# Nanobody substitutions against an RlpA-like domain

The target is the RlpA-like protein double-psi beta-barrel domain-containing protein from Ceratobasidiaceae.

Target sequence: MKGFFAVATAAVAVLSSVGSSSARSSHEKRVKHTGQMTWYHPPQENDGCGYKVPDGAPAVHVSSKYWRNGENCGQWVNLKANGKQSYGIVTGECKTCPSDGIDTAPLLFNDFGPQDDGLYQCEWNFMKKGWAPADIPECD

Starting nanobody, numbered sequentially: QVQLQESGGGLVQAGGSLRLSCAASGNISSLIFIGWYRQAPGKEREFVAGIFFGHALYADSVKGRFTISRDNAKNTVYLQMNSLKPEDTAVYYCAAQRYGSSDDYWGQGTQVTVSS

Folding the sequences together gives this model.
């Protein structure tokens, strides 16, 4: 059993990351989940986290096991499936997912293969809270 | 309470460029989204581009032509619009959302007109 609550036990390395550095424990990066990745039709109204998700956002819904009344809302996950890797952001709950399953917005699913394939075996993990993919240029 | 002020709209020929600015003020520390929507006459308001939980997003119709950026010291988000087409003609609104709130914040809008 390798499940951990995060413990902030290490100094954050001084890296020139354009993304946010989290002070979260490195123990959370050791917890990987393996399950089925599926896709869902995005709602037109507010999603499970209580806000409207912009079109094209790489959103995911986590199973009831990880939903925890929305504790993971806005947290990023790393997804690996079908020999590919991408990031998703938690915006809701998948009540029908298996415990370690993960449900993705269709455009995020497309990073891994055609939607007609229906599902892939996926390894995934939570990123540290506050972390985000670095893709926004800063202006001076 | 969040205030959003847009600037940078105007008239430009097709193929030209404009840069929109959105300055945010007030209680902005918990913003989870800041970005741009547009509305052409007789059409529904549509998403253009924005920053959602720290990640840049673009509508398909503007990918490769528009770039979002920010200046955190000025709490300002910019939309660089290149290769403009007449179909980009619209009122552009800055919009924002805060964590844990269902309320949206909107600017007053700035007109962008692309002539042939």

Nothing here was assayed; all structures and effects on binding are computed predictions.

## Gly54 to Val

Binder Gly54, in CDR2, grazes target Ala132, Pro133, Asp135 and Ile136. Is valine positive, negative or null for predicted affinity?

Strongly negative. The candidate has no reliable pose, so the starting design remains the running best. Valine's branching may strain the backbone here.

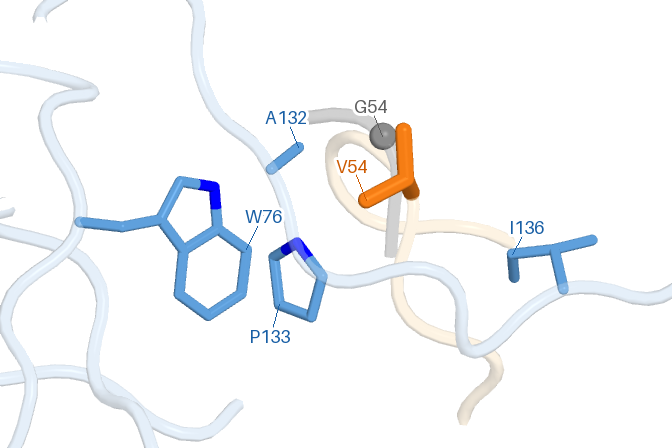
Gly54 to Val near target Pro133 and Ile136, with the old residue gray, the new one orange and the target blue. The close-ups each come from a single predicted structure, whose polar contacts are dashed; a bond that most other predictions lack is treated as absent in the text.

## Leu31 to Ile, Phe53 to Ile, His55 to Phe, Asp103 to Glu

Binder Phe53 contacts target Tyr51, Gly74 and Ile89, with a backbone hydrogen bond to Trp76. Binder His55 contacts target Pro58 and Trp76 and hydrogen-bonds to Asp135. The other two make no lasting contact. Would you regret ordering this candidate?

Probably; predicted binding is far worse, with no dependable pose. Phenylalanine cannot supply histidine's hydrogen bond, but no single substitution can be blamed.

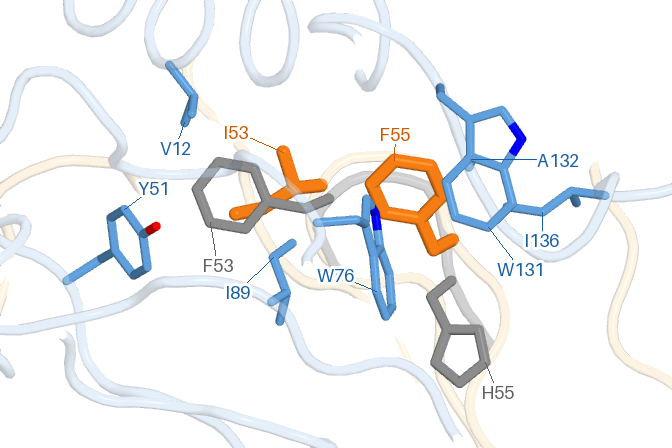
Phe53 to Ile and His55 to Phe near target Tyr51, Trp76 and Ile89.

## Ala56 to Arg

Binder Ala56 hydrogen-bonds through its backbone to target Asp135. Which way does predicted binding move with arginine?

Downward, and the pose becomes uncertain. Despite the nearby negative charge, a long side chain may disturb this close backbone contact.

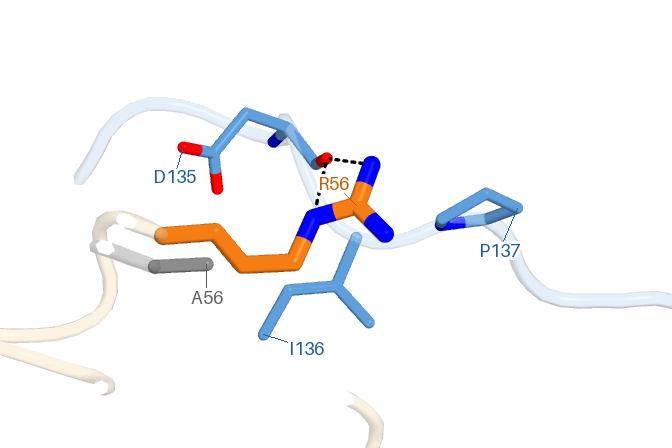
Ala56 to Arg beside target Asp135, Ile136 and Pro137.

## Ile32 to Phe, Phe52 to Leu, Gln97 to Leu, Ser102 to Thr

Binder Ile32 rests on target Tyr51, and binder Phe52 covers target Tyr51, Val53, Pro54, Ala57 and Thr91. In CDR3, Gln97 brushes target Tyr51 and Lys52, while Ser102 has no stable contact. Is this combination likely to harm binding?

Yes, severely, by prediction. No convincing pose emerges. Losing Phe52's broad ring is a plausible but unisolated cause.

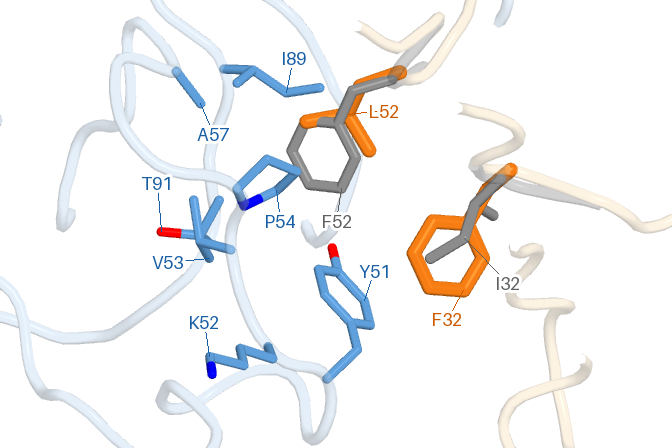
Phe52 to Leu and Ile32 to Phe, overlaid on the earlier pose near target Tyr51, Val53 and Pro54.

## Ile32 to Arg

Binder Ile32, in CDR1, lies against target Tyr51. What is the likely effect of arginine?

A predicted gain, making this the running best. The pose shifts, and Arg32 keeps the contact. Its flat, positive tip may suit the aromatic ring.

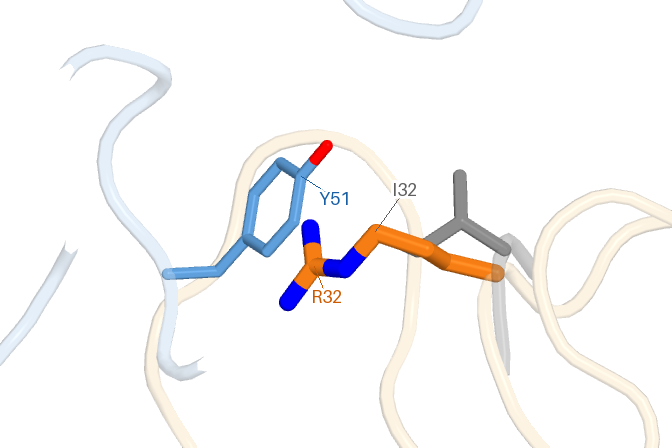
Ile32 to Arg beside target Tyr51.

## Arg32 to Met, Ile51 to Tyr, His55 to Tyr, Ala56 to Pro

Binder Arg32 touches target Tyr51, and binder Ile51 touches target Ile136. Binder His55 and Ala56 both hydrogen-bond to target Asp135. Do these substitutions weaken or strengthen the modelled grip?

They weaken it, so Arg32 alone carries forward. Met32 retains its contact and Tyr55 touches target Trp76 and Pro133, but positions 51 and 56 disengage. Both Asp135 bonds vanish, as does the framework's hold on target Pro137. Proline lacks a backbone NH, which may contribute.

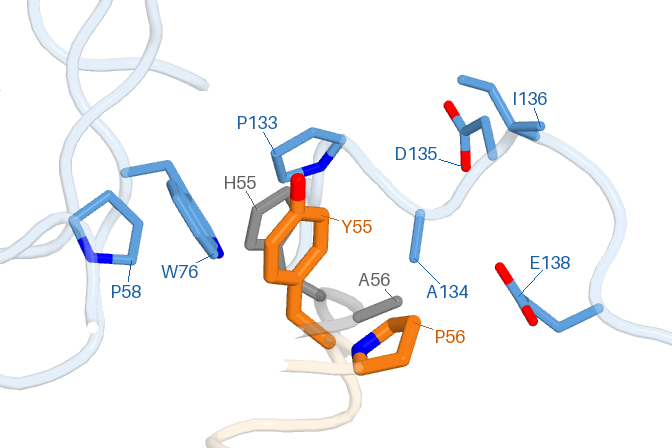
His55 to Tyr and Ala56 to Pro near target Trp76, Pro133 and Asp135.

## Phe53 to Leu

Binder Phe53 meets target Tyr51, Gly74, Trp76 and Ile89. How would you rate leucine for predicted affinity: positive, negative or null?

Heavily negative. Of those partners, Leu53 keeps only Ile89. The broader aromatic ring probably fills this hydrophobic patch better.

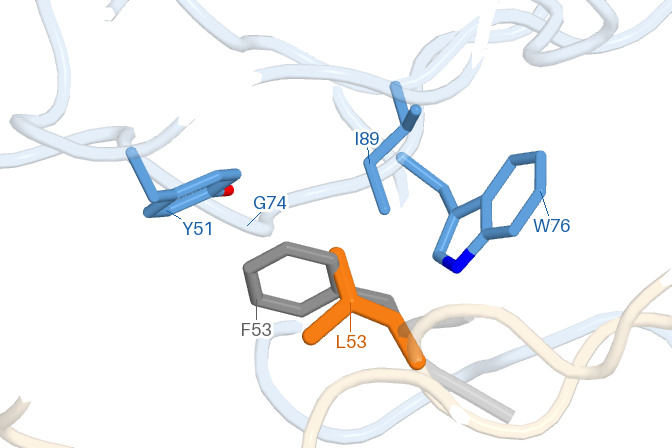
Phe53 to Leu among target Tyr51, Gly74, Trp76 and Ile89.

## Gly54 to Lys

Binder Gly54 lightly touches target Ala132, Pro133, Asp135 and Ile136. Is lysine an order you would regret?

Probably; computed binding falls sharply, and no trustworthy pose is found. With no new contacts to inspect, the cause is unclear.

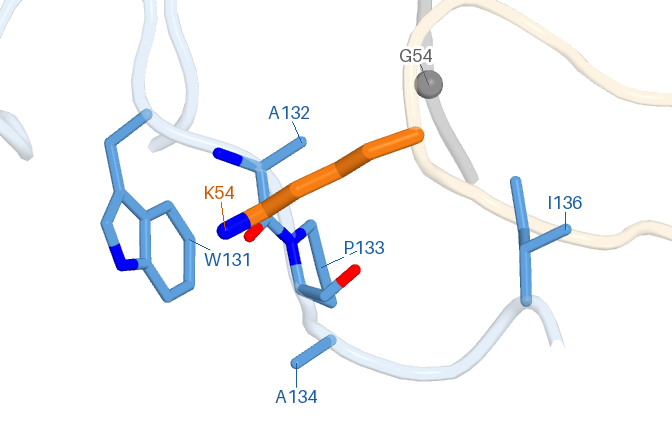
Gly54 to Lys, overlaid on the earlier pose near target Ala132, Pro133 and Ile136.

## Leu57 to Arg

Binder Leu57 sits against target Pro54 and Ala57. In which direction does arginine move predicted binding?

Steeply upward, and Arg57 joins Arg32 in the running best. It contacts target Pro58, hydrogen-bonds to the Leu107 backbone and forms a salt bridge with Asp111. Framework Tyr37 and Phe47 gain contacts, while binder Phe52 and Phe53 shed some. Arginine's reach and charge probably anchor the binder to this acidic helix.

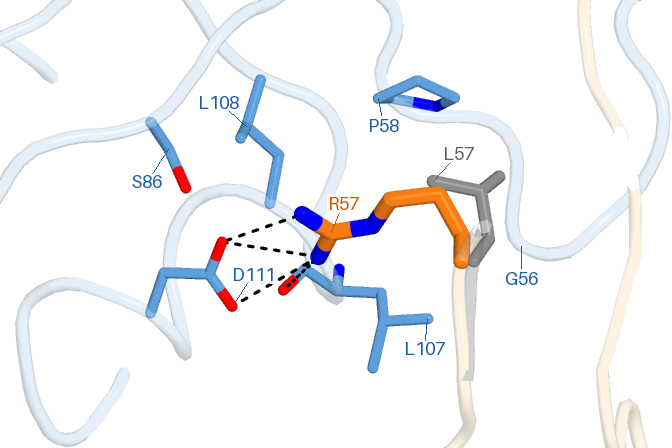
Leu57 to Arg near target Pro58, Leu107 and Asp111, with the old binder overlaid on the new pose.

## Gly54 to Arg, Arg98 to Leu, Tyr99 to Leu, Asp104 to Tyr

Binder Gly54 skims target Pro133, Asp135 and Ile136. In CDR3, Asp104 grazes target Lys52, while Arg98 and Tyr99 have no consistent partner. Is this set likely to hurt binding?

No, it is predicted to help, and all four enter the running best. Arg54 contacts target Ala134 and pairs backbones with Asp135. Tyr104 lies against target Lys52 and Pro54 and hydrogen-bonds to the Lys52 backbone. Neither leucine engages, and binder Phe53 leaves target Tyr51.

The new contacts may explain the gain, though credit cannot be divided. Position 54 evidently can hold a large residue in this background.

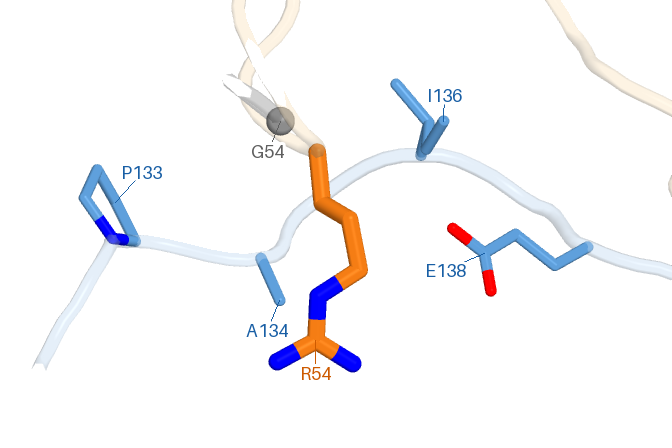
Gly54 to Arg near target Pro133, Ala134, Ile136 and Glu138.

## Arg54 to Tyr

Binder Arg54 touches target Ala134 and bonds to the Asp135 backbone. What is tyrosine likely to do?

It lowers predicted binding. Tyr54 keeps both contacts and adds packing and a backbone bond with target Ile136, but framework Arg70 loses its backbone bond to target Pro137. The local gain may come at the cost of alignment farther along the loop.

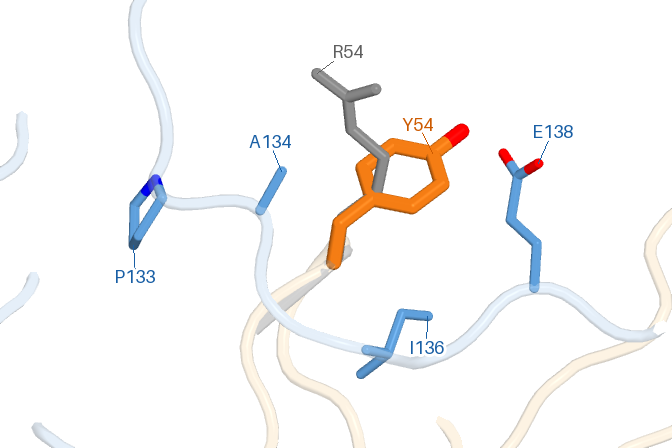
Arg54 to Tyr beside target Ala134, Ile136 and Glu138.

## Phe53 to Ala

Binder Phe53 now rests only on target Ile89. Does alanine loosen or tighten the predicted grip?

It loosens it. Ala53 makes no sustained contact, presumably because a methyl group cannot reach the hydrophobic patch.

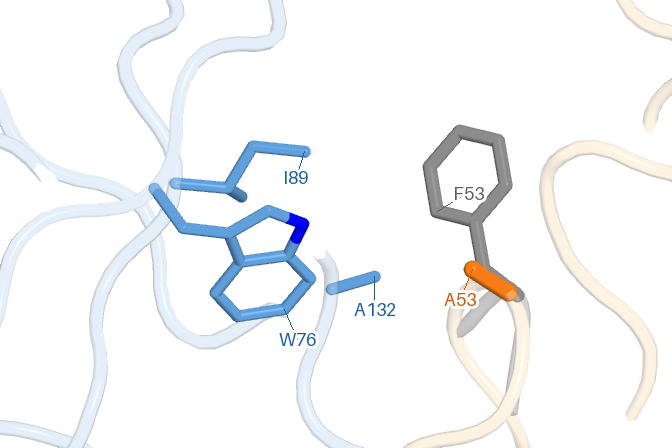
Phe53 to Ala near target Trp76, Ile89 and Ala132.

## His55 to Thr

Binder His55 contacts target Trp76, Pro133 and Asp135, hydrogen-bonding to the last. Is threonine positive, negative or null for computed affinity?

Markedly negative. Thr55 touches target Pro133 and bonds to its backbone, but loses Trp76 and Asp135. Histidine seems to offer both a ring for packing and a well-placed polar group.

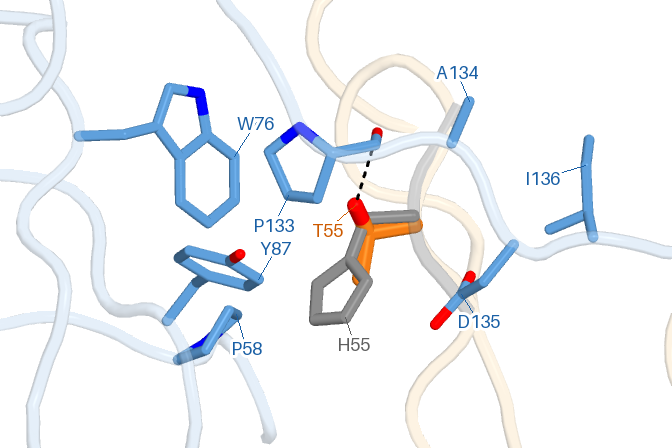
His55 to Thr among target Trp76, Pro133 and Asp135.

## Arg32 to Asn

Binder Arg32 leans on target Tyr51. Would ordering asparagine be cause for regret?

Probably; predicted binding worsens. Asn32 only brushes the ring, and is likely too short to cover it.

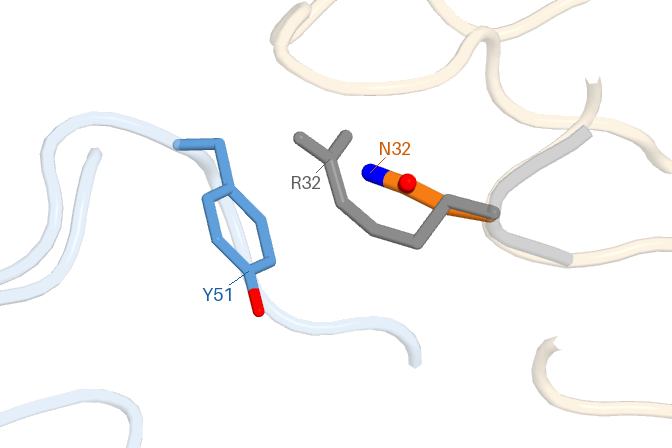
Arg32 to Asn beside target Tyr51.

## Arg57 to Tyr

Binder Arg57 engages target Pro58, the Leu107 backbone and Asp111. Where does modelled binding go with tyrosine?

Down. Tyr57 lies along target Gly56, Ala57 and Pro58 and hydrogen-bonds to the Asp55 backbone. The salt bridge disappears, and both this position and framework Phe47 lose target Leu107. Extra loop contacts apparently cannot replace the helix anchor.

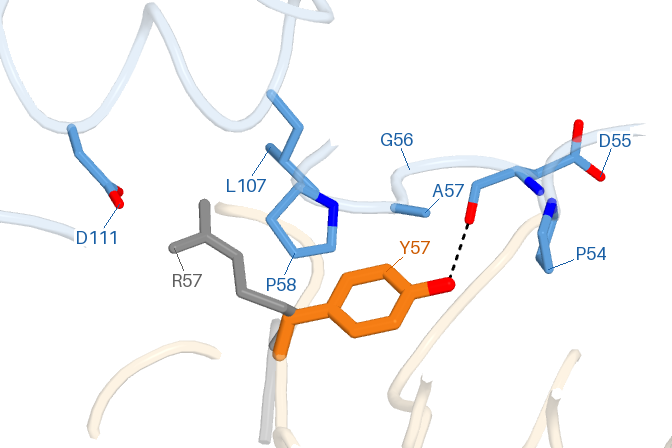
Arg57 to Tyr near target Asp55, Pro58, Leu107 and Asp111.

## Phe52 to Ile

Binder Phe52 spans target Pro54, Gly56, Ala57 and Pro58. Should isoleucine be expected to harm binding?

Yes, the predicted loss is large. Ile52 misses target Pro58, and binder Arg54 loses its hold on target Ala134 and Asp135, despite some gains elsewhere. The ring may help position the rest of CDR2.

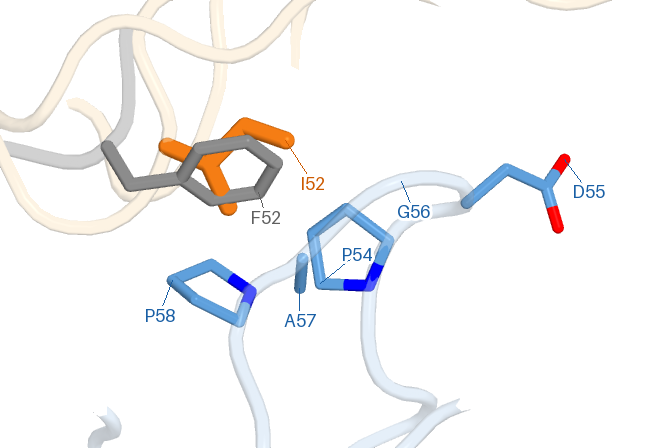
Phe52 to Ile against the target loop from Pro54 to Pro58.

## What this target wants

The best design overall carries Arg32, Arg54, Arg57, Leu98, Leu99 and Tyr104. It has a confidently modelled interface and is predicted to bind far better than the start.

Final sequence: QVQLQESGGGLVQAGGSLRLSCAASGNISSLRFIGWYRQAPGKEREFVAGIFFRHARYADSVKGRFTISRDNAKNTVYLQMNSLKPEDTAVYYCAAQLLGSSDYYWGQGTQVTVSS

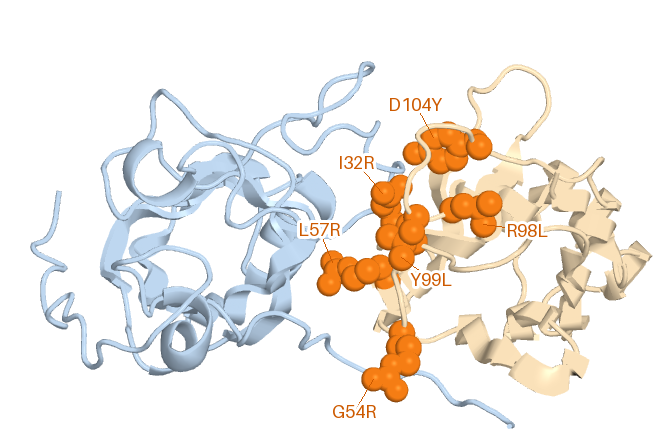
The final complex, with the target pale blue, the binder pale orange and substituted side chains as orange spheres.

The predictions favor an interface built around CDR2: phenylalanine at 52 over the target's Pro54–Pro58 loop, phenylalanine at 53 against target Ile89, and histidine at 55 between target Trp76 and Asp135. They also favor keeping Ala56, whose backbone bonds to target Asp135. Arginine is preferred at 57, reaching target Asp111, and at 32, against target Tyr51. Arg54 and Tyr104 add contacts, though their benefit is computed only as part of a group.

The predictions argue against shrinking the side chains at 52, 53 or 55, giving up the salt bridge at 57, or disturbing the backbone bonds along target Asp135–Cys139. Arginine at 56 fares poorly, as do valine and lysine at 54 in the earlier designs and tyrosine there later.